Reading the interface between a minibinder and a MaoC-like domain-containing protein

A proline in a surface loop was the most distinctive residue at this site on the target, a MaoC-like domain-containing protein. Nearby lay a helical stretch carrying tryptophan, isoleucine and histidine. All structures and binding effects described here were computed, so however plausible they seem, none is a measurement.

Target sequence: MSSRRFESAAKLAATEGEELGPGDWFTVSQDVIDRFADATGDRQWIHVDVERAAREAPGGTTIAHGMLTLSLLGTLQPTVYTVGAGRIVNVGANRLRFLNPVPAGARVRSREVVRSAEHSKGGLRVTSEVTVEIEGATRPALVAEIVFLYFDGAGT

Starting binder, 68 residues: GLEAAYEIKEEALEDLAEQAEEQGFSEEEIEEKVAKAEAMIEKFIEEDGESLNAFNDYAIYVIWVLLQ

The starting binder made most of its contacts through its second and third helices. Its Met40, Tyr58, Tyr61, Val62 and Val65 gathered around that proline, target Pro58. Each round tested a variant of the best design so far, called the template.

In round 1, arginine in place of Gln19 was predicted to enhance affinity compared with the starting binder. The glutamine, on the first helix, had packed against target Arg139 and hydrogen-bonded to it. Arginine kept the packing but lost the bond and brought two positive charges together, so the contacts did not explain the gain. Arg19 entered the template.

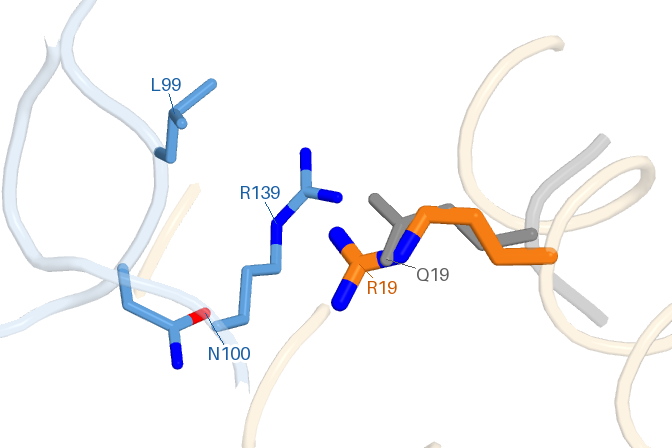
Arginine (orange) in place of binder Gln19 (gray), with target Leu99, Asn100 and Arg139 in blue. These views use one predicted model apiece and draw its polar contacts as dashes; some don't hold up in repeat predictions, and the text doesn't count them.

Round 2 put serine in place of Gly1, and the modelled outcome for binding was essentially no change. Neither residue, at the binder's N-terminus, made lasting contact with the target. Binder Asp48 picked up packing against target Gln44 without evident benefit, and the template kept glycine.

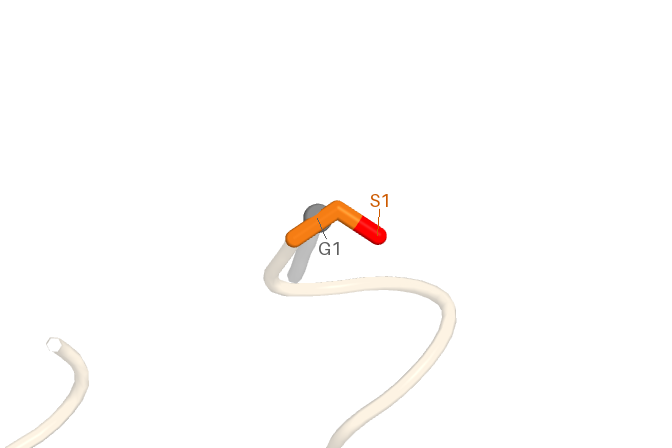
Serine in place of binder Gly1, with no target residue near enough to draw.

Round 3 checked tyrosine in place of Phe44 together with arginine in place of Asp57; in silico, it looked like a severe downgrade. Phe44, on the second helix, had rested against target Gln44 and Trp45. Asp57, on the third, had packed against target His47 and His65 and hydrogen-bonded to His47 and the Gly66 backbone. The variant could not be placed reliably on the target and was dropped. A long cation would plausibly fit badly where a short hydrogen-bond acceptor had sat, but neither mutation was tested alone.

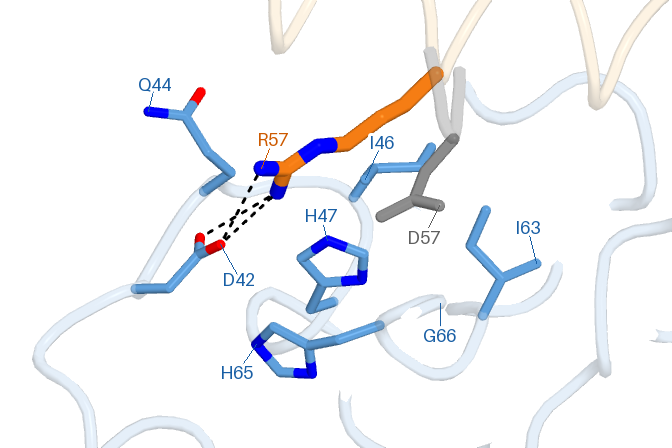
Arginine in place of binder Asp57, with target residues including His47, His65 and Gly66.

In round 4, the predicted binding outcome for aspartate in place of Asn56 plus threonine in place of Tyr61 was a large loss. Both positions lay on the third helix. Asn56 had only grazed target Phe98, whereas Tyr61 had lain against target Ile46, Pro101 and the loop from Ala57 to Ile63, hydrogen-bonding to that loop's Gly59 and Thr61. No trustworthy bound structure emerged. The new charge, the lost ring or their combination could have been responsible, and neither mutation was kept.

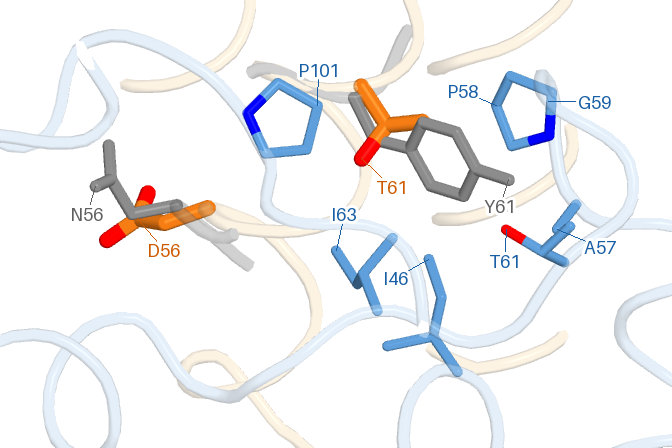
Threonine in place of binder Tyr61 and aspartate in place of Asn56, with target residues including Ile46, Pro58 and Pro101.

In round 5, glutamine in place of Asn56 with alanine in place of Trp64 was predicted to raise affinity over the template. Gln56 gave up the faint contact with target Phe98. Farther along the third helix, Trp64 had covered target Pro101 and Pro103, while alanine reached only Pro101. Binder Asp48 gained a backbone hydrogen bond with target Gln44 and packing against Trp45. Shedding bulk may have let the binder settle differently, though the credit belonged to the pair. Both were carried forward.

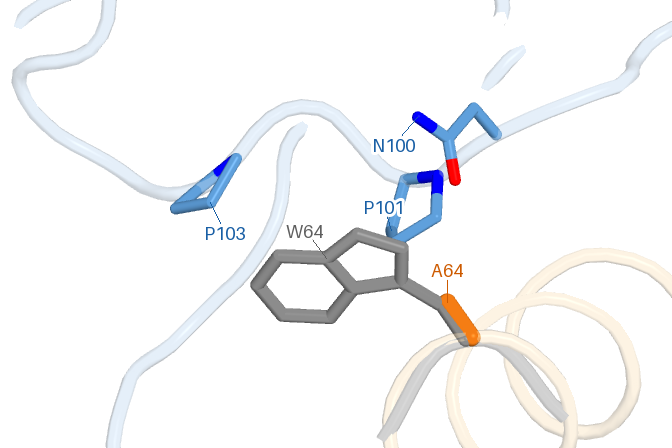
Alanine in place of binder Trp64, with target Asn100, Pro101 and Pro103.

The mutation in round 6 was valine in place of Phe55, and the computed outcome for binding was an improvement. Neither side chain at this third-helix position steadily touched the target, so the contacts offered no explanation. Val55 joined the template.

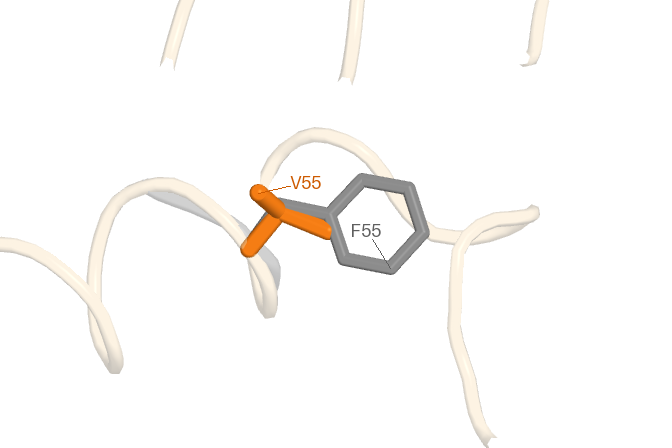
Valine in place of binder Phe55, with no target residue close enough to show.

Round 7 tried leucine in place of Ile60; in the model, it looked like a wash. Both isomers packed from the third helix against target Phe98, with leucine trading a contact with target Asn100 for one with Leu99. Binder Tyr61 also gained packing against target Thr61. This patch seemed to accept either hydrophobic shape, and Ile60 stayed.

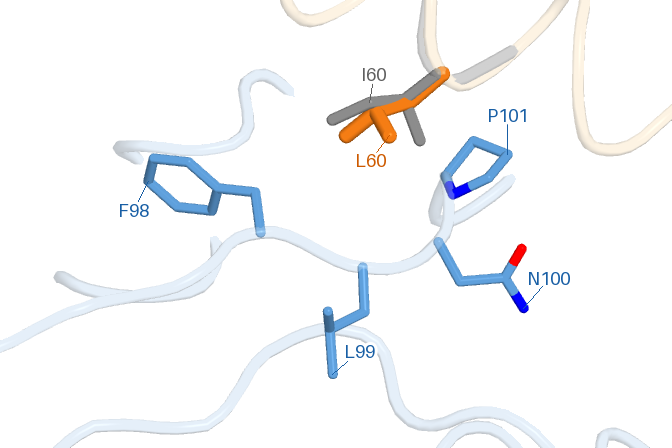
Leucine in place of binder Ile60, with target Phe98, Leu99, Asn100 and Pro101.

For isoleucine in place of Ala54, in round 8, the predicted binding outcome against the template was a large loss. Alanine, early in the third helix, had sat against target Gln44, and isoleucine reached target Ile46 as well. A likely reading is that the space suited a methyl group and a branched side chain crowded it, so touching more of the target did not mean fitting better. Alanine was retained.

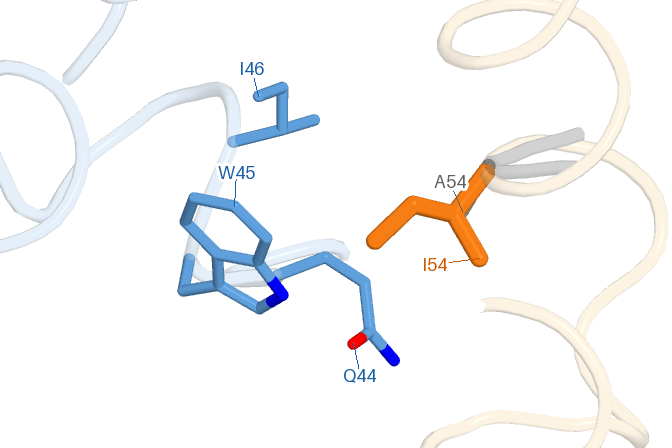
Isoleucine in place of binder Ala54, with target Gln44, Trp45 and Ile46.

In round 9, alanine in place of Arg19 was predicted to reduce affinity. Arginine had lain against target Arg139 despite their like charges, while alanine scarcely reached it. This suggested that a long side chain supplied useful packing, although it left arginine's advantage over glutamine unexplained. The template kept Arg19.

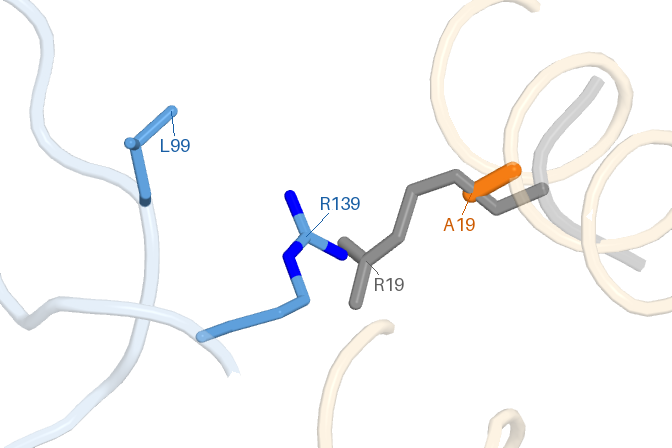
Alanine in place of binder Arg19, with target Leu99 and Arg139.

Round 10 introduced alanine in place of Tyr61, and modelled binding was about unchanged. Alanine still touched target Pro58 and Pro101 but lost the ring's other packing and its hydrogen bonds to the target loop. Gains elsewhere may have compensated: binder Phe44 met target Ile46, binder Ile60 met target Pro101, and binder Asp48 hydrogen-bonded to target Gln44. Tyr61 stayed, but losing the ring now seemed insufficient by itself to explain round 4.

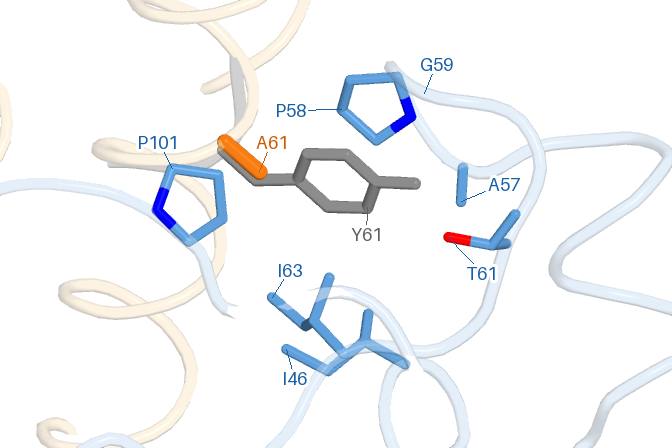
Alanine in place of binder Tyr61, with target residues including Pro58, Gly59, Thr61 and Pro101.

Round 11 checked lysine in place of Glu47 in silico, and it looked like a wash. In this template the second-helix glutamate only brushed target Arg52, and lysine made no lasting contact. There was perhaps little to lose, and a flexible lysine could point away from the arginine. Glu47 remained.

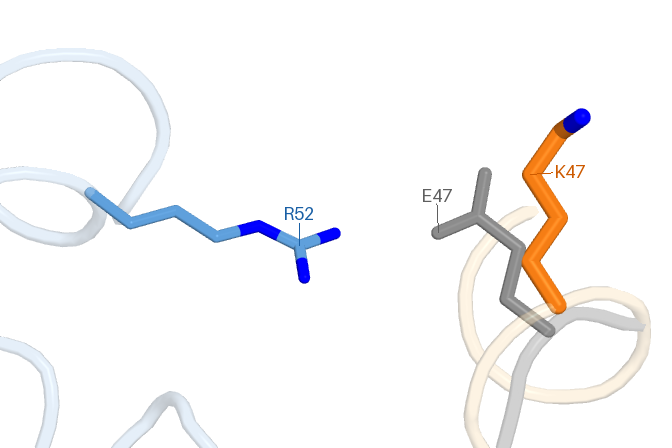
Lysine in place of binder Glu47, with target Arg52.

In round 12, the computed binding outcome for asparagine in place of Ser51 was a gain. Serine, in the loop between the second and third helices, had no regular partner on the target. Asparagine hydrogen-bonded to target Asp42, probably because its amide could donate over a longer reach than the hydroxyl. Binder Asp48 also gained a hydrogen bond to target Gln44, and binder Tyr58 came against target Trp45. Asn51 was adopted.

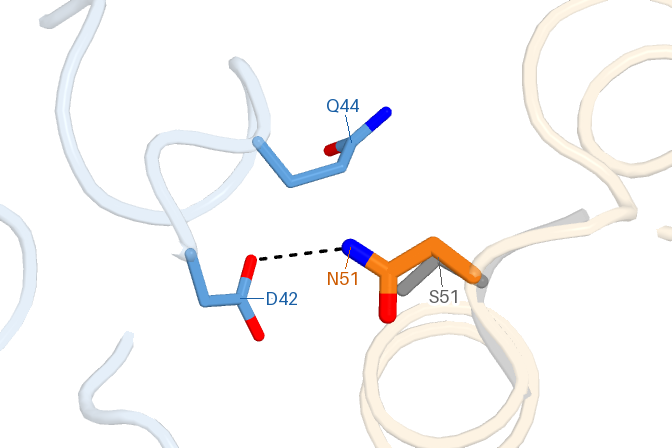
Asparagine in place of binder Ser51, with target Asp42 and Gln44.

In round 13, serine in place of Val65 was predicted to preserve affinity. Both residues, near the end of the third helix, rested on target Pro58, so this contact apparently did not require a hydrophobic side chain. The template kept valine.

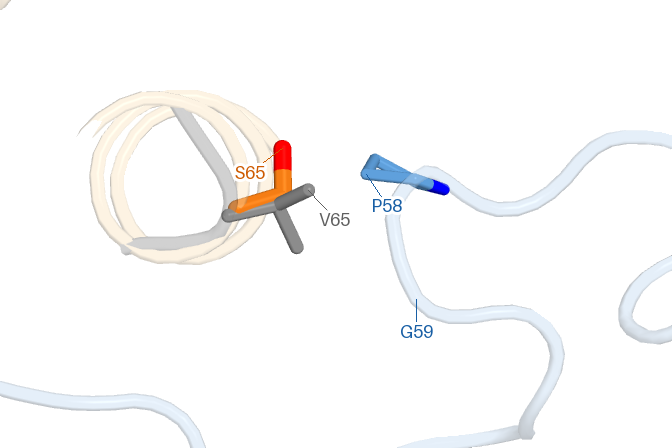
Serine in place of binder Val65, with target Pro58 and Gly59.

Round 14 put tryptophan in place of Glu47, and the expected outcome for binding was a decline. In the current template, the glutamate formed a salt bridge with target Arg52. Tryptophan exchanged it for glancing contacts with target Trp45, Arg52 and Glu56. Since lysine had been tolerated in an earlier template, the cost may have come from poorly seated bulk as well as the lost bridge. The mutation was discarded.

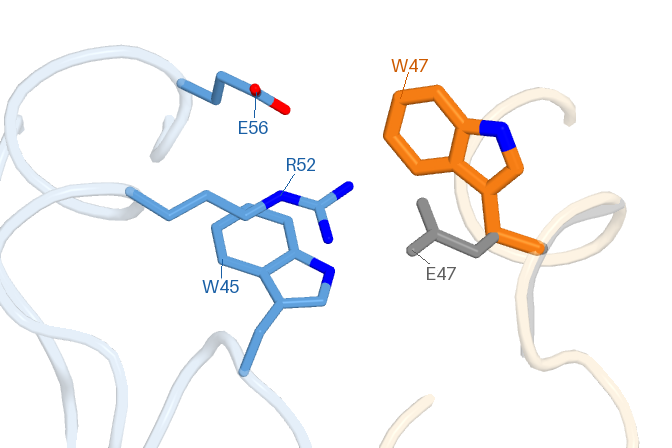
Tryptophan in place of binder Glu47, with target Trp45, Arg52 and Glu56.

Round 15 tested asparagine in place of Met40; computationally, it looked about even. Methionine had reached from the second helix to target Pro58, which the shorter asparagine hardly touched. That contact seemed dispensable, perhaps because other binder residues also surrounded the proline. Met40 stayed.

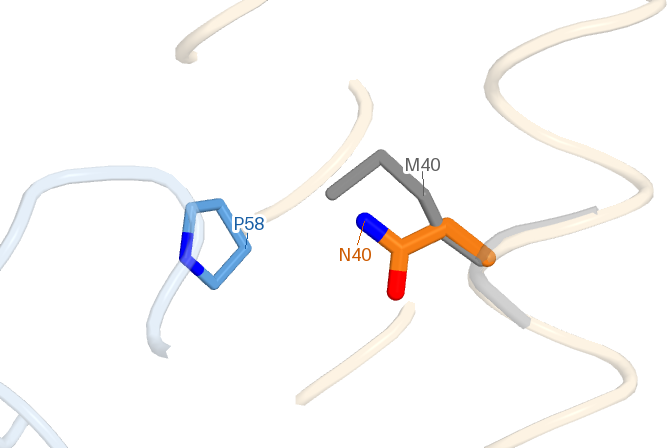
Asparagine in place of binder Met40, with target Pro58.

For tyrosine in place of Val65, in round 16, the predicted binding outcome was a wash. The ring covered target Gly59 as well as Pro58, but binder Val62 lost its own contact with the proline, so the changes may have cancelled out. The template was unchanged.

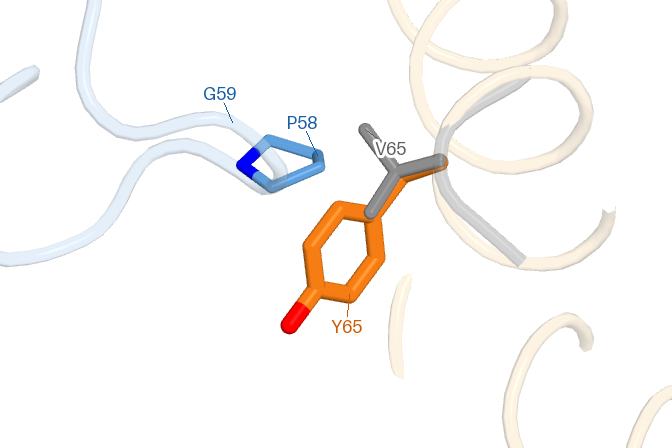
Tyrosine in place of binder Val65, with target Pro58 and Gly59.

In round 17, arginine in place of Phe44 was predicted to lower affinity relative to the template. The phenyl ring had packed against target Gln44 and Trp45, whereas arginine offered only a hydrogen bond to Gln44. A polar bond competing with water was probably poor compensation for aromatic packing. Phe44 was retained.

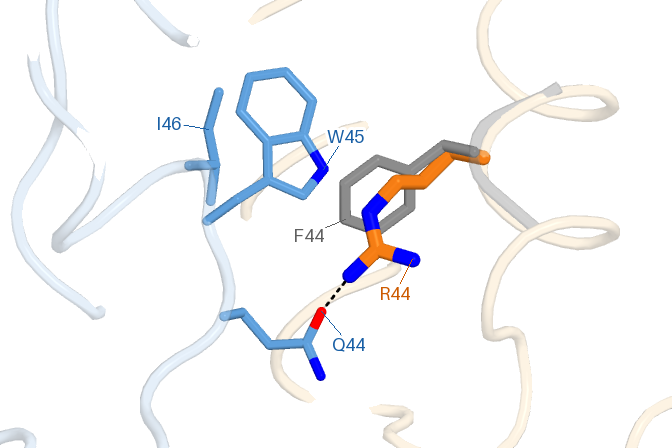
Arginine in place of binder Phe44, with target Gln44, Trp45 and Ile46.

Round 18 brought arginine in place of Val62, with no real change in modelled binding. Like valine, arginine packed from the third helix against target Pro58, presumably through its aliphatic stem. Binder Met40 lost contact with that proline and binder Tyr58 with target Trp45, at no evident net cost. Valine stayed.

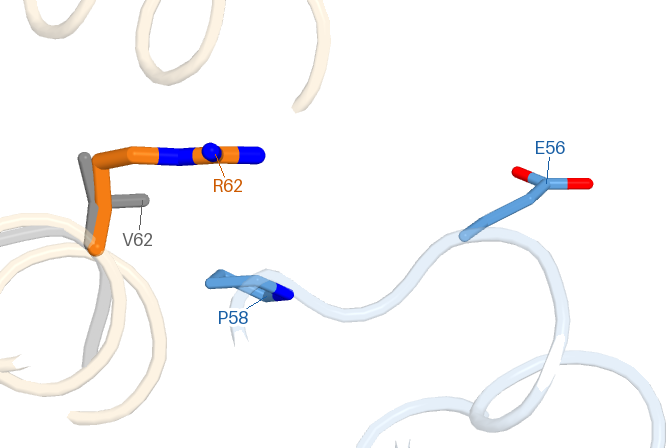
Arginine in place of binder Val62, with target Glu56 and Pro58.

The best design overall was the template from round 12, carrying Arg19, Asn51, Val55, Gln56 and Ala64. It was predicted to bind far better than the start, and its interface was modelled with confidence.

Final binder: GLEAAYEIKEEALEDLAERAEEQGFSEEEIEEKVAKAEAMIEKFIEEDGENLNAVQDYAIYVIAVLLQ

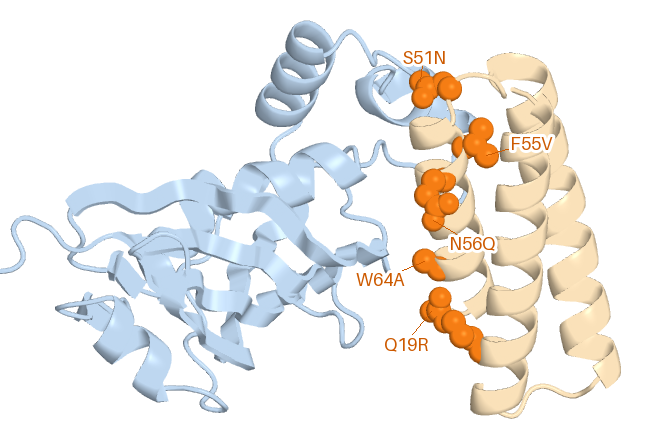
The whole final complex, with the target in pale blue, the binder in pale orange and side chains that differ from the start as orange spheres.

Taken together, the predictions favored a close fit to the target stretch from Asp42 to His47. On the binder, that meant an aromatic ring at 44 against target Trp45, an amide at 51 reaching target Asp42, and a small residue at 54 beside target Gln44. Binder Asp57 against the target histidines and binder Tyr58 against target Trp45, Ile46 and Pro58 completed this surface, though neither was tested alone. The predictions also favored arginine at binder position 19, valine at 55, and glutamine at 56 paired with alanine at 64, for less clear reasons.

Binder positions 40, 61, 62 and 65, around target Pro58, each tolerated a very different side chain when changed singly, and position 60 took either isoleucine or leucine. What the predictions disfavored was added bulk at 54, tryptophan at 47, arginine at 44, alanine at 19, and the pairings of Tyr44 with Arg57 and of Asp56 with Thr61 in the binder.